The binder, a nanobody, covers a surface of the PhnB protein from Bacteroidota made up of a short helical segment, adjoining loops and parts of several strands. All structures and changes in binding described here come from computational modelling of the interface, not from measurement.

Target sequence: MTQINAYLKFNGNCREAMAFYKNCFGGELILQTVGNSPMAEFMPHEAPETILHSSLISNRITLFASELTEPEGITHGNAVYLCVDSENKEEVKTFFEKLSVEAQFISPLQDTPWGAFGVIKDQFGFGWYLNYEVKTKA

Starting binder sequence: EVQLVESGGGLVQPGGSLRLSCAASGFTVSSYIMSWVRQAPGKGLEWIGRITSNGDTKYNPSLQSLVTISRDNSKNTLYLQMNSLRAEDTATYYCARLDFGPGMGPYWGQGTTVTVSS

Co-folded model of the target and the binder:
Amino acid sequence: MTQINAYLKFNGNCREAMAFYKNCFGGELILQTVGNSPMAEFMPHEAPETILHSSLISNRITLFASELTEPEGITHGNAVYLCVDSENKEEVKTFFEKLSVEAQFISPLQDTPWGAFGVIKDQFGFGWYLNYEVKTKA
Amino acid sequence: EVQLVESGGGLVQPGGSLRLSCAASGFTVSSYIMSWVRQAPGKGLEWIGRITSNGDTKYNPSLQSLVTISRDNSKNTLYLQMNSLRAEDTATYYCARLDFGPGMGPYWGQGTTVTVSS
Repeated sequence: MTQINAYLKFNGNCREAMAFYKNCFGGELILQTVGNSPMAEFMPHEAPETILHSSLISNRITLFASELTEPEGITHGNAVYLCVDSENKEEVKTFFEKLSVEAQFISPLQDTPWGAFGVIKDQFGFGWYLNYEVKTKA
Repeated sequence: EVQLVESGGGLVQPGGSLRLSCAASGFTVSSYIMSWVRQAPGKGLEWIGRITSNGDTKYNPSLQSLVTISRDNSKNTLYLQMNSLRAEDTATYYCARLDFGPGMGPYWGQGTTVTVSS
């Protein structure tokens, strides 16, 4: 089955960030490091614990991430946000609370006629929409 | 299709110099970290150095006085200049493009063989 998934990039803190997201969403976190890959022979001067690729699989959430290959700065931009859509109010509330830890910006989760909605720019600079919709029919 | 083709190897006398080329297709050389490695007969891979997209170079300390990595963006080609060649520099030399991500590993060519012998 074809899917589109988010792939996040980090500048030295991918392990910390993915551990944070595992705490937020649960799931299984798998880390692949430079030192435990064929890449080690081509980059022996790089830290062996550098994250080459990682995945977090949590219920209906799949998140991928790695370090930037080059040591340049991160530009998060303003054009892409990750959207968590759920029919479970308590789940969205829990995710919102956990993602909000040390967040750079928070627009609180507020009730709407159709459910609730909130916005977070998390401590690592990634934007999140957190949304739940009340089932209207069927 | 990503391809890397090394060339310029051959027989060279001790003390000589040689410039190896790595012609790239399917991607822009200046957009990636590129690396040179070599493998002497019966031995493992030895890292020579790398050049970043902005042109920063770093070398194996044991080789840094003998080698220089450069590129010609108009030809999409990476170079390895080697000087003061010794018998121990006899090896197959490979260039590689380095990326992080799922299923990504070093992309490397077939290599070019350098023999240092009188």

Residues are numbered sequentially along each chain, not by an antibody scheme. Each trial makes one mutation in the running best, initially the starting binder, and only improvements are carried forward.

Carrying p.Ala96Leu, the binder is predicted to bind far worse than the running best. Ala96, at the base of CDR3, rests against target Phe42, and with leucine no reliable pose is obtained. The larger side chain probably lacks room beside the ring.

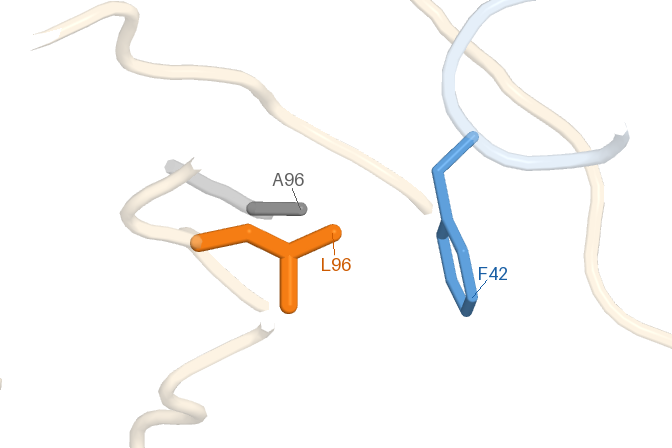
Binder p.Ala96Leu beside target Phe42, with the old side chain in gray, the new one in orange and target residues in blue. Each close-up shows one of several predicted models, with close polar atoms joined by dashes; some don't hold up in repeat predictions, and the text doesn't count them.

The p.Ala96Tyr variant is expected to show much weaker binding than the running best. Tyrosine, replacing the same small contact with target Phe42, also leaves the pose uncertain. That aliphatic and aromatic replacements both fare badly suggests a limit on size.

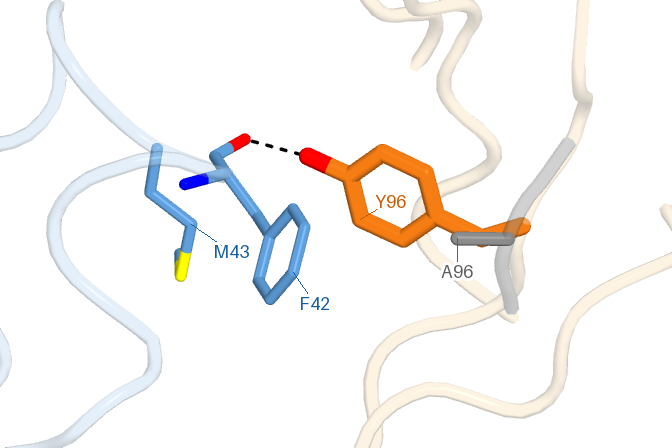
Binder p.Ala96Tyr with target Phe42 and Met43.

Against the running best, p.Phe100Arg is predicted to make a far poorer binder. In CDR3, Phe100 lies against target Val34, Met39, Met43, Thr50, Leu52, Glu67, Leu68 and Thr69, with a backbone hydrogen bond to Thr69. The arginine variant cannot be placed confidently, plausibly because this largely nonpolar pocket accommodates a charge poorly.

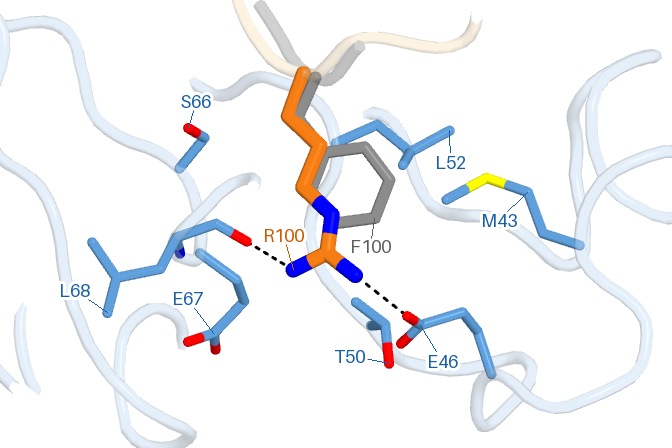
Binder p.Phe100Arg among target residues including Met43, Thr50, Leu52 and Glu67.

With p.Lys58Glu, the binder is expected to bind worse than the running best. Lys58 in CDR2 leans on target His45, whereas glutamate yields no dependable pose. Either the shorter side chain or the reversed charge could be responsible.

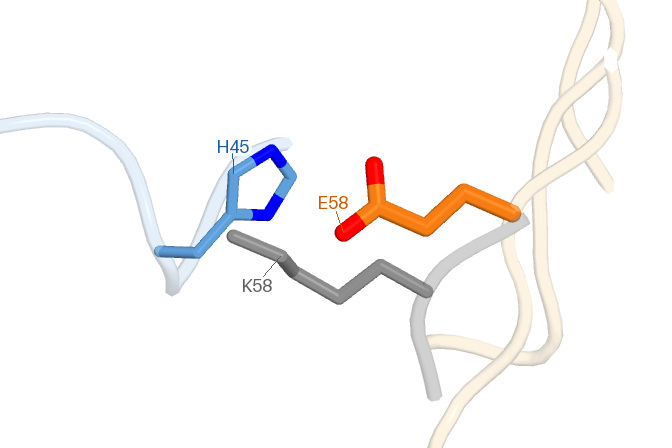
Binder p.Lys58Glu beside target His45.

The p.Phe100Leu variant is predicted to show far weaker binding than the running best. It gives up the ring that spans target Met39, Met43 and Leu52, and its placement is unresolved. Hydrophobic character alone appears insufficient here.

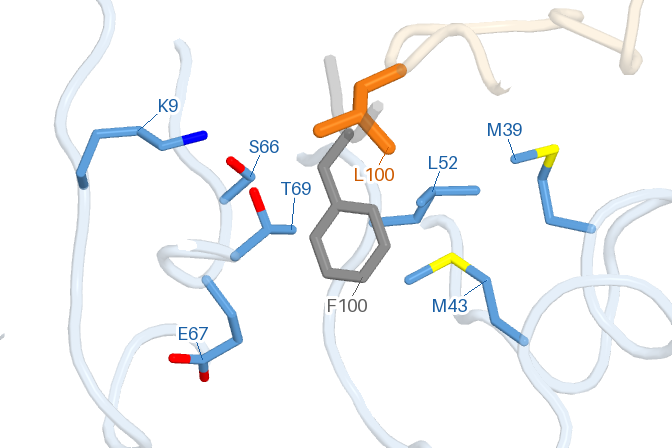
Binder p.Phe100Leu among target residues including Met39, Met43, Leu52 and Thr69.

Relative to the running best, p.Pro102Gln is computed to give a poorer binder. Pro102 in CDR3 sits against target Tyr7, and the glutamine variant has no well-defined pose. A flexible, polar residue may sacrifice both the ring contact and proline's restraint on the loop.

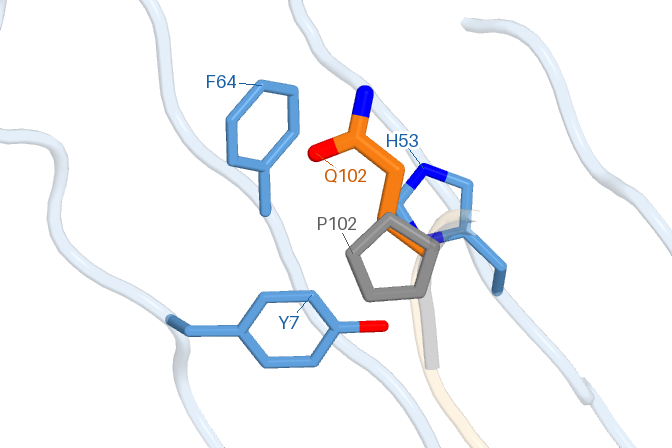
Binder p.Pro102Gln with target Tyr7, His53 and Phe64.

Carrying p.Ile33Leu, the binder is predicted to bind better than the running best. Ile33 in CDR1 only grazes target Thr69 and Glu70, while leucine settles against both. Moving the branch one carbon outward seems to fit this target loop more closely. The mutation is carried forward.

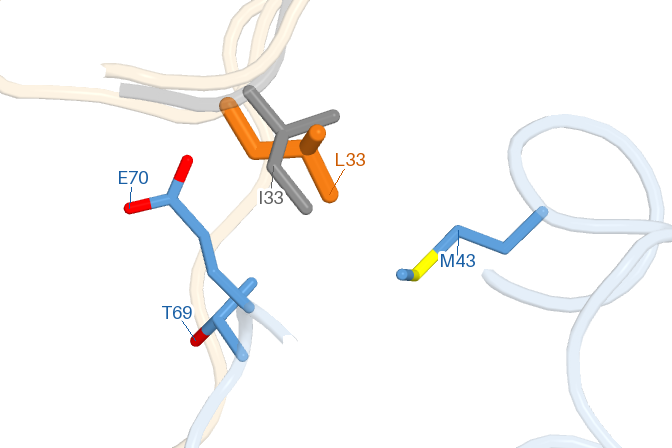
Binder p.Ile33Leu with target Met43, Thr69 and Glu70.

The p.Met104Ala variant is expected to show stronger binding than the running best. Met104 in CDR3 makes no consistent contact with the target, but alanine meets target Leu52. Removing a long, mobile side chain may let the loop approach this strand. Ala104 is kept alongside Leu33.

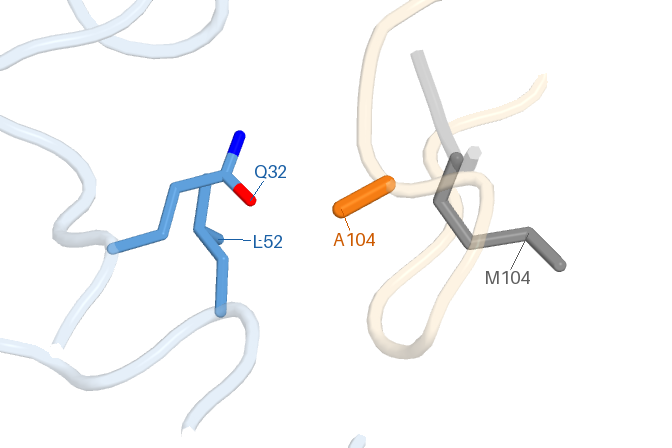
Binder p.Met104Ala with target Gln32 and Leu52.

Against the running best, p.Asp99Val is predicted to make a better binder. Aspartate and valine at this CDR3 position both merely brush target Met39, so the contacts do not explain the gain. Val99 joins the running best.

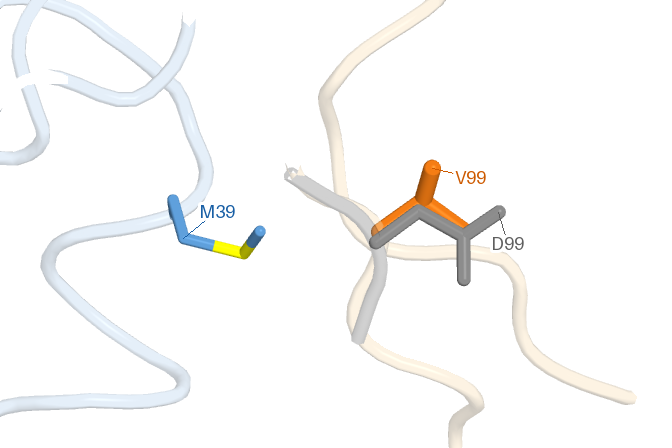
Binder p.Asp99Val beside target Met39.

With p.Pro102Gly, the binder is expected to bind far worse than the running best. Pro102 now contacts target Tyr7 and His53, whereas glycine offers only a backbone hydrogen bond to His53. Binder Thr52 and Asn54 also lose target Pro71, and binder Ala104 loses target Leu52. As with glutamine, the result suggests that proline supplies both packing and loop shape.

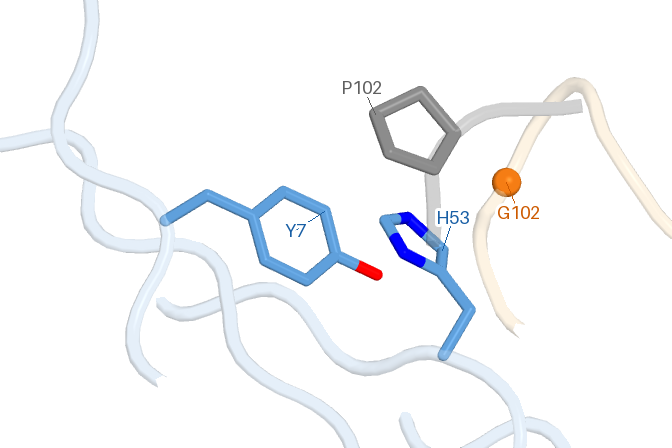
Binder p.Pro102Gly with target Tyr7 and His53.

The p.Phe100Gln variant is predicted to show much weaker binding than the running best. In this background, Phe100 contacts target Met39, Met43, Thr50, Leu52, Glu67 and Thr69. Glutamine keeps the Leu52 contact and hydrogen-bonds to target Lys9, Thr69 and the Glu67 backbone. Binder Ser53 gains hydrogen bonds to target Glu70, but binder Thr52, Pro102 and Ala104 lose packing contacts. The polar gains apparently cannot repay the lost nonpolar burial.

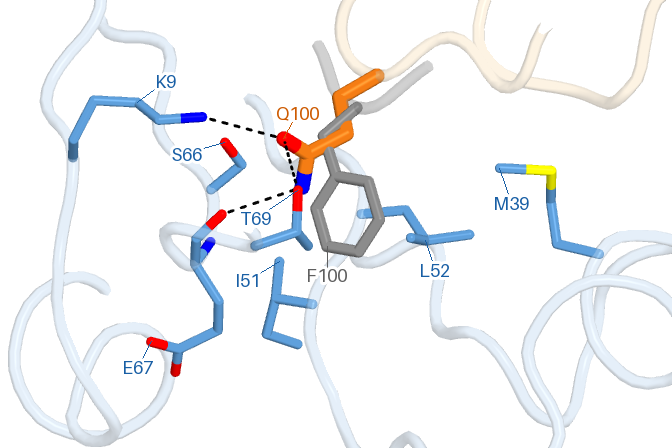
Binder p.Phe100Gln among target residues including Lys9, Leu52, Glu67 and Thr69.

Relative to the running best, p.Leu98Asp is computed to give a far poorer binder. Leu98 in CDR3 nestles among target Met39, Phe42 and Met43, and with aspartate the binder's position becomes uncertain. Burying a carboxylate among these nonpolar side chains is likely to be costly.

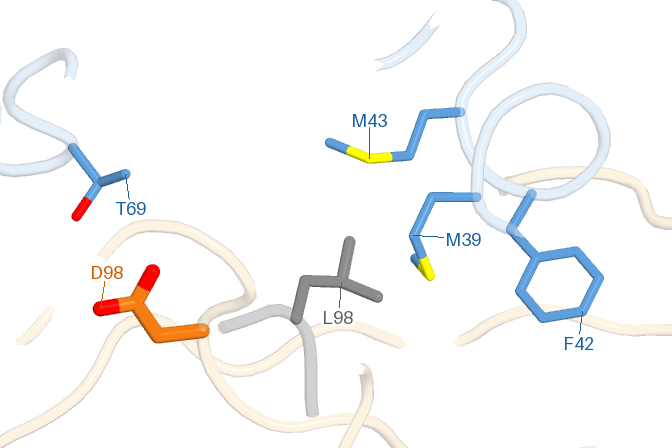
Binder p.Leu98Asp with target Met39, Phe42, Met43 and Thr69.

Carrying p.Phe100Leu, now in the updated background, the binder is again predicted to bind far worse than the running best. Leucine touches target Leu52 and Thr69 and makes backbone hydrogen bonds to target Lys9 and Thr69, but misses the methionines that the ring reaches. Binder Thr52 also parts from target Pro71. These losses probably outweigh a hydrogen bond gained between binder Ser53 and target Glu70.

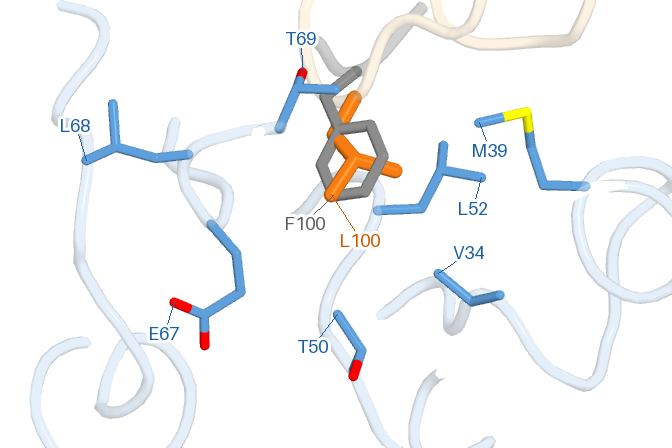
Binder p.Phe100Leu among target residues including Met39, Thr50, Leu52 and Thr69.

The p.Phe100Val variant is expected to show far weaker binding than the running best. Of the ring's contacts, valine retains only target Leu52, and binder Leu98 loses target Met43. The short side chain seems to leave much of the pocket unfilled, and a new hydrogen bond from binder Ser53 to target Glu70 does not compensate.

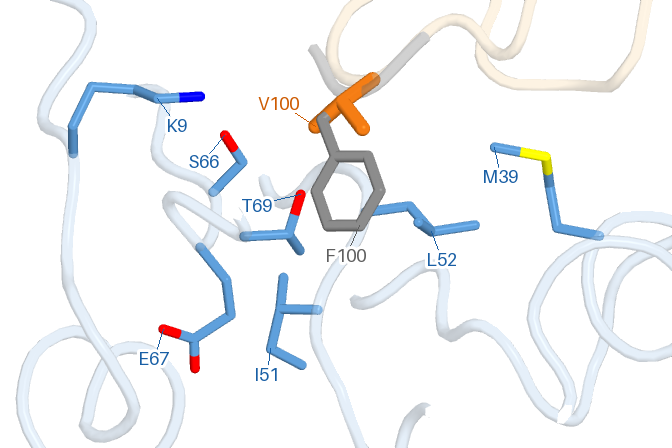
Binder p.Phe100Val among target residues including Met39, Leu52, Glu67 and Thr69.

Against the running best, p.Leu98Ile is predicted to make a poorer binder. Isoleucine meets target Met39, Phe42 and Met43 as leucine does, although binder Thr52 loses target Pro71. The local contacts do not explain the decline, but branching nearer the backbone may alter how the binder sits.

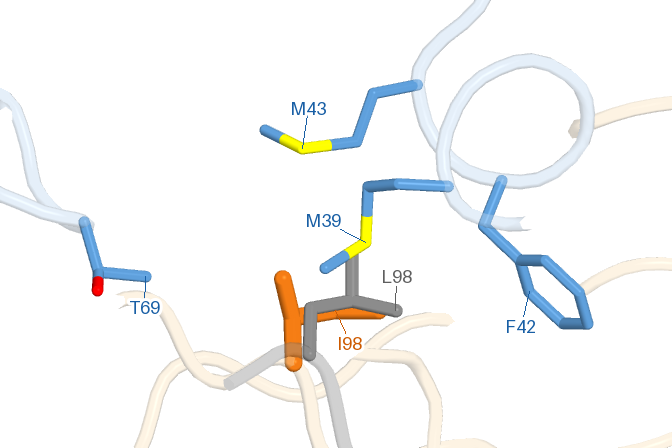
Binder p.Leu98Ile with target Met39, Phe42, Met43 and Thr69.

With p.Asn54Trp, the binder is expected to bind worse than the running best. Asn54 in CDR2 touches target Pro71, and tryptophan extends this contact to target Thr69 and Glu70, while binder Thr52 loses its hold on Pro71. A bulky ring may gain little on this mostly polar loop while displacing a neighbour.

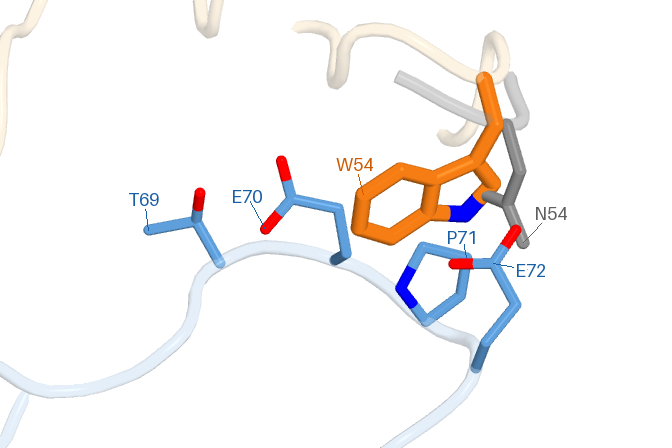
Binder p.Asn54Trp with target Thr69, Glu70, Pro71 and Glu72.

The p.Gly101Leu variant is predicted to show much weaker binding than the running best. Gly101 in CDR3 forms a hydrogen bond between its own backbone and that of target Leu52, whereas the leucine variant cannot be positioned reliably. So close an approach to the strand probably leaves no space for a large side chain.

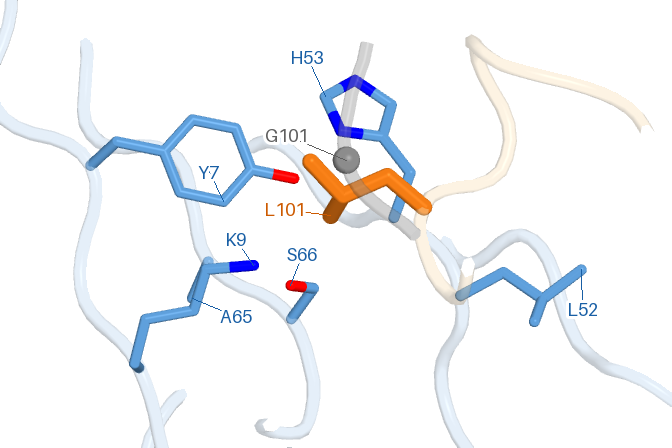
Binder p.Gly101Leu, laid onto the earlier design's pose, with target residues including Tyr7, Lys9, Leu52 and His53.

Relative to the running best, p.Pro106Glu is computed to give a far poorer binder. Pro106 in CDR3 lies along the target helix at Pro38, Met39 and Phe42. Glutamate keeps only Met39 and adds a hydrogen bond to target Ser37. Binder Ser53 gains hydrogen bonds to target Glu70, but binder Trp47 loses target His45, and binder Thr52 and Asn54 lose target Pro71. A charge against this nonpolar helix face appears to shift the whole binder.

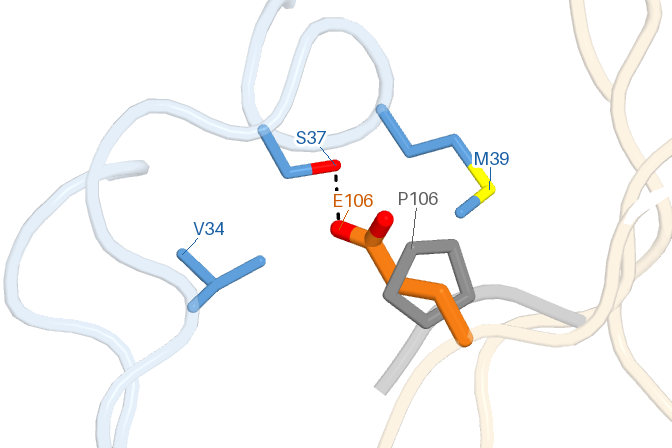
Binder p.Pro106Glu, with the old binder laid onto the new pose, beside target Val34, Ser37 and Met39.

The best design of the series carries p.Ile33Leu/p.Asp99Val/p.Met104Ala. It is predicted to bind far better than the starting binder, and its interface is modelled with confidence.

Final binder sequence: EVQLVESGGGLVQPGGSLRLSCAASGFTVSSYLMSWVRQAPGKGLEWIGRITSNGDTKYNPSLQSLVTISRDNSKNTLYLQMNSLRAEDTATYYCARLVFGPGAGPYWGQGTTVTVSS

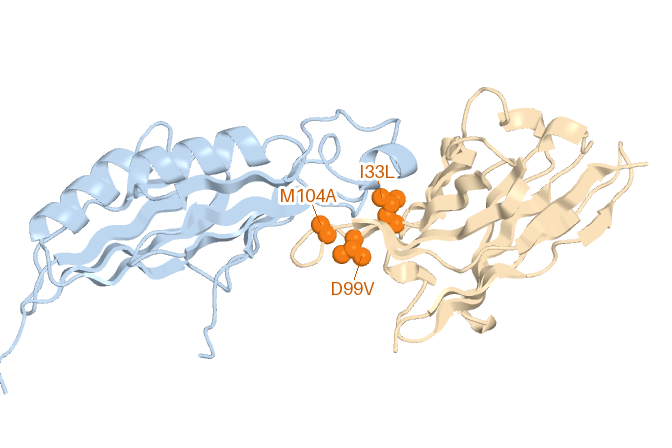
The whole final complex, with the target in pale blue, the binder in pale orange and the side chains that differ from the start as orange spheres.

On this target, the predictions favor close nonpolar packing, chiefly from CDR3. Binder Phe100 fills the pocket lined by target Met39, Met43 and Leu52, where smaller aliphatic, polar and charged replacements all fall well short. Around target Phe42, the binder does best with a small Ala96, leucine rather than isoleucine at position 98, and Pro106, supported by framework Val37, Leu45, Trp47 and Trp108. Against the target strands, the preference is for binder Gly101, a rigid Pro102 and a compact Ala104. Elsewhere on the binder, Leu33, Asn54, Lys58 and Val99 each outrank the single alternative examined. The predictions argue against bulk at binder positions 54, 96 and 101, against acidic residues at 58, 98, 99 and 106, and against trading nonpolar contact for additional hydrogen bonds.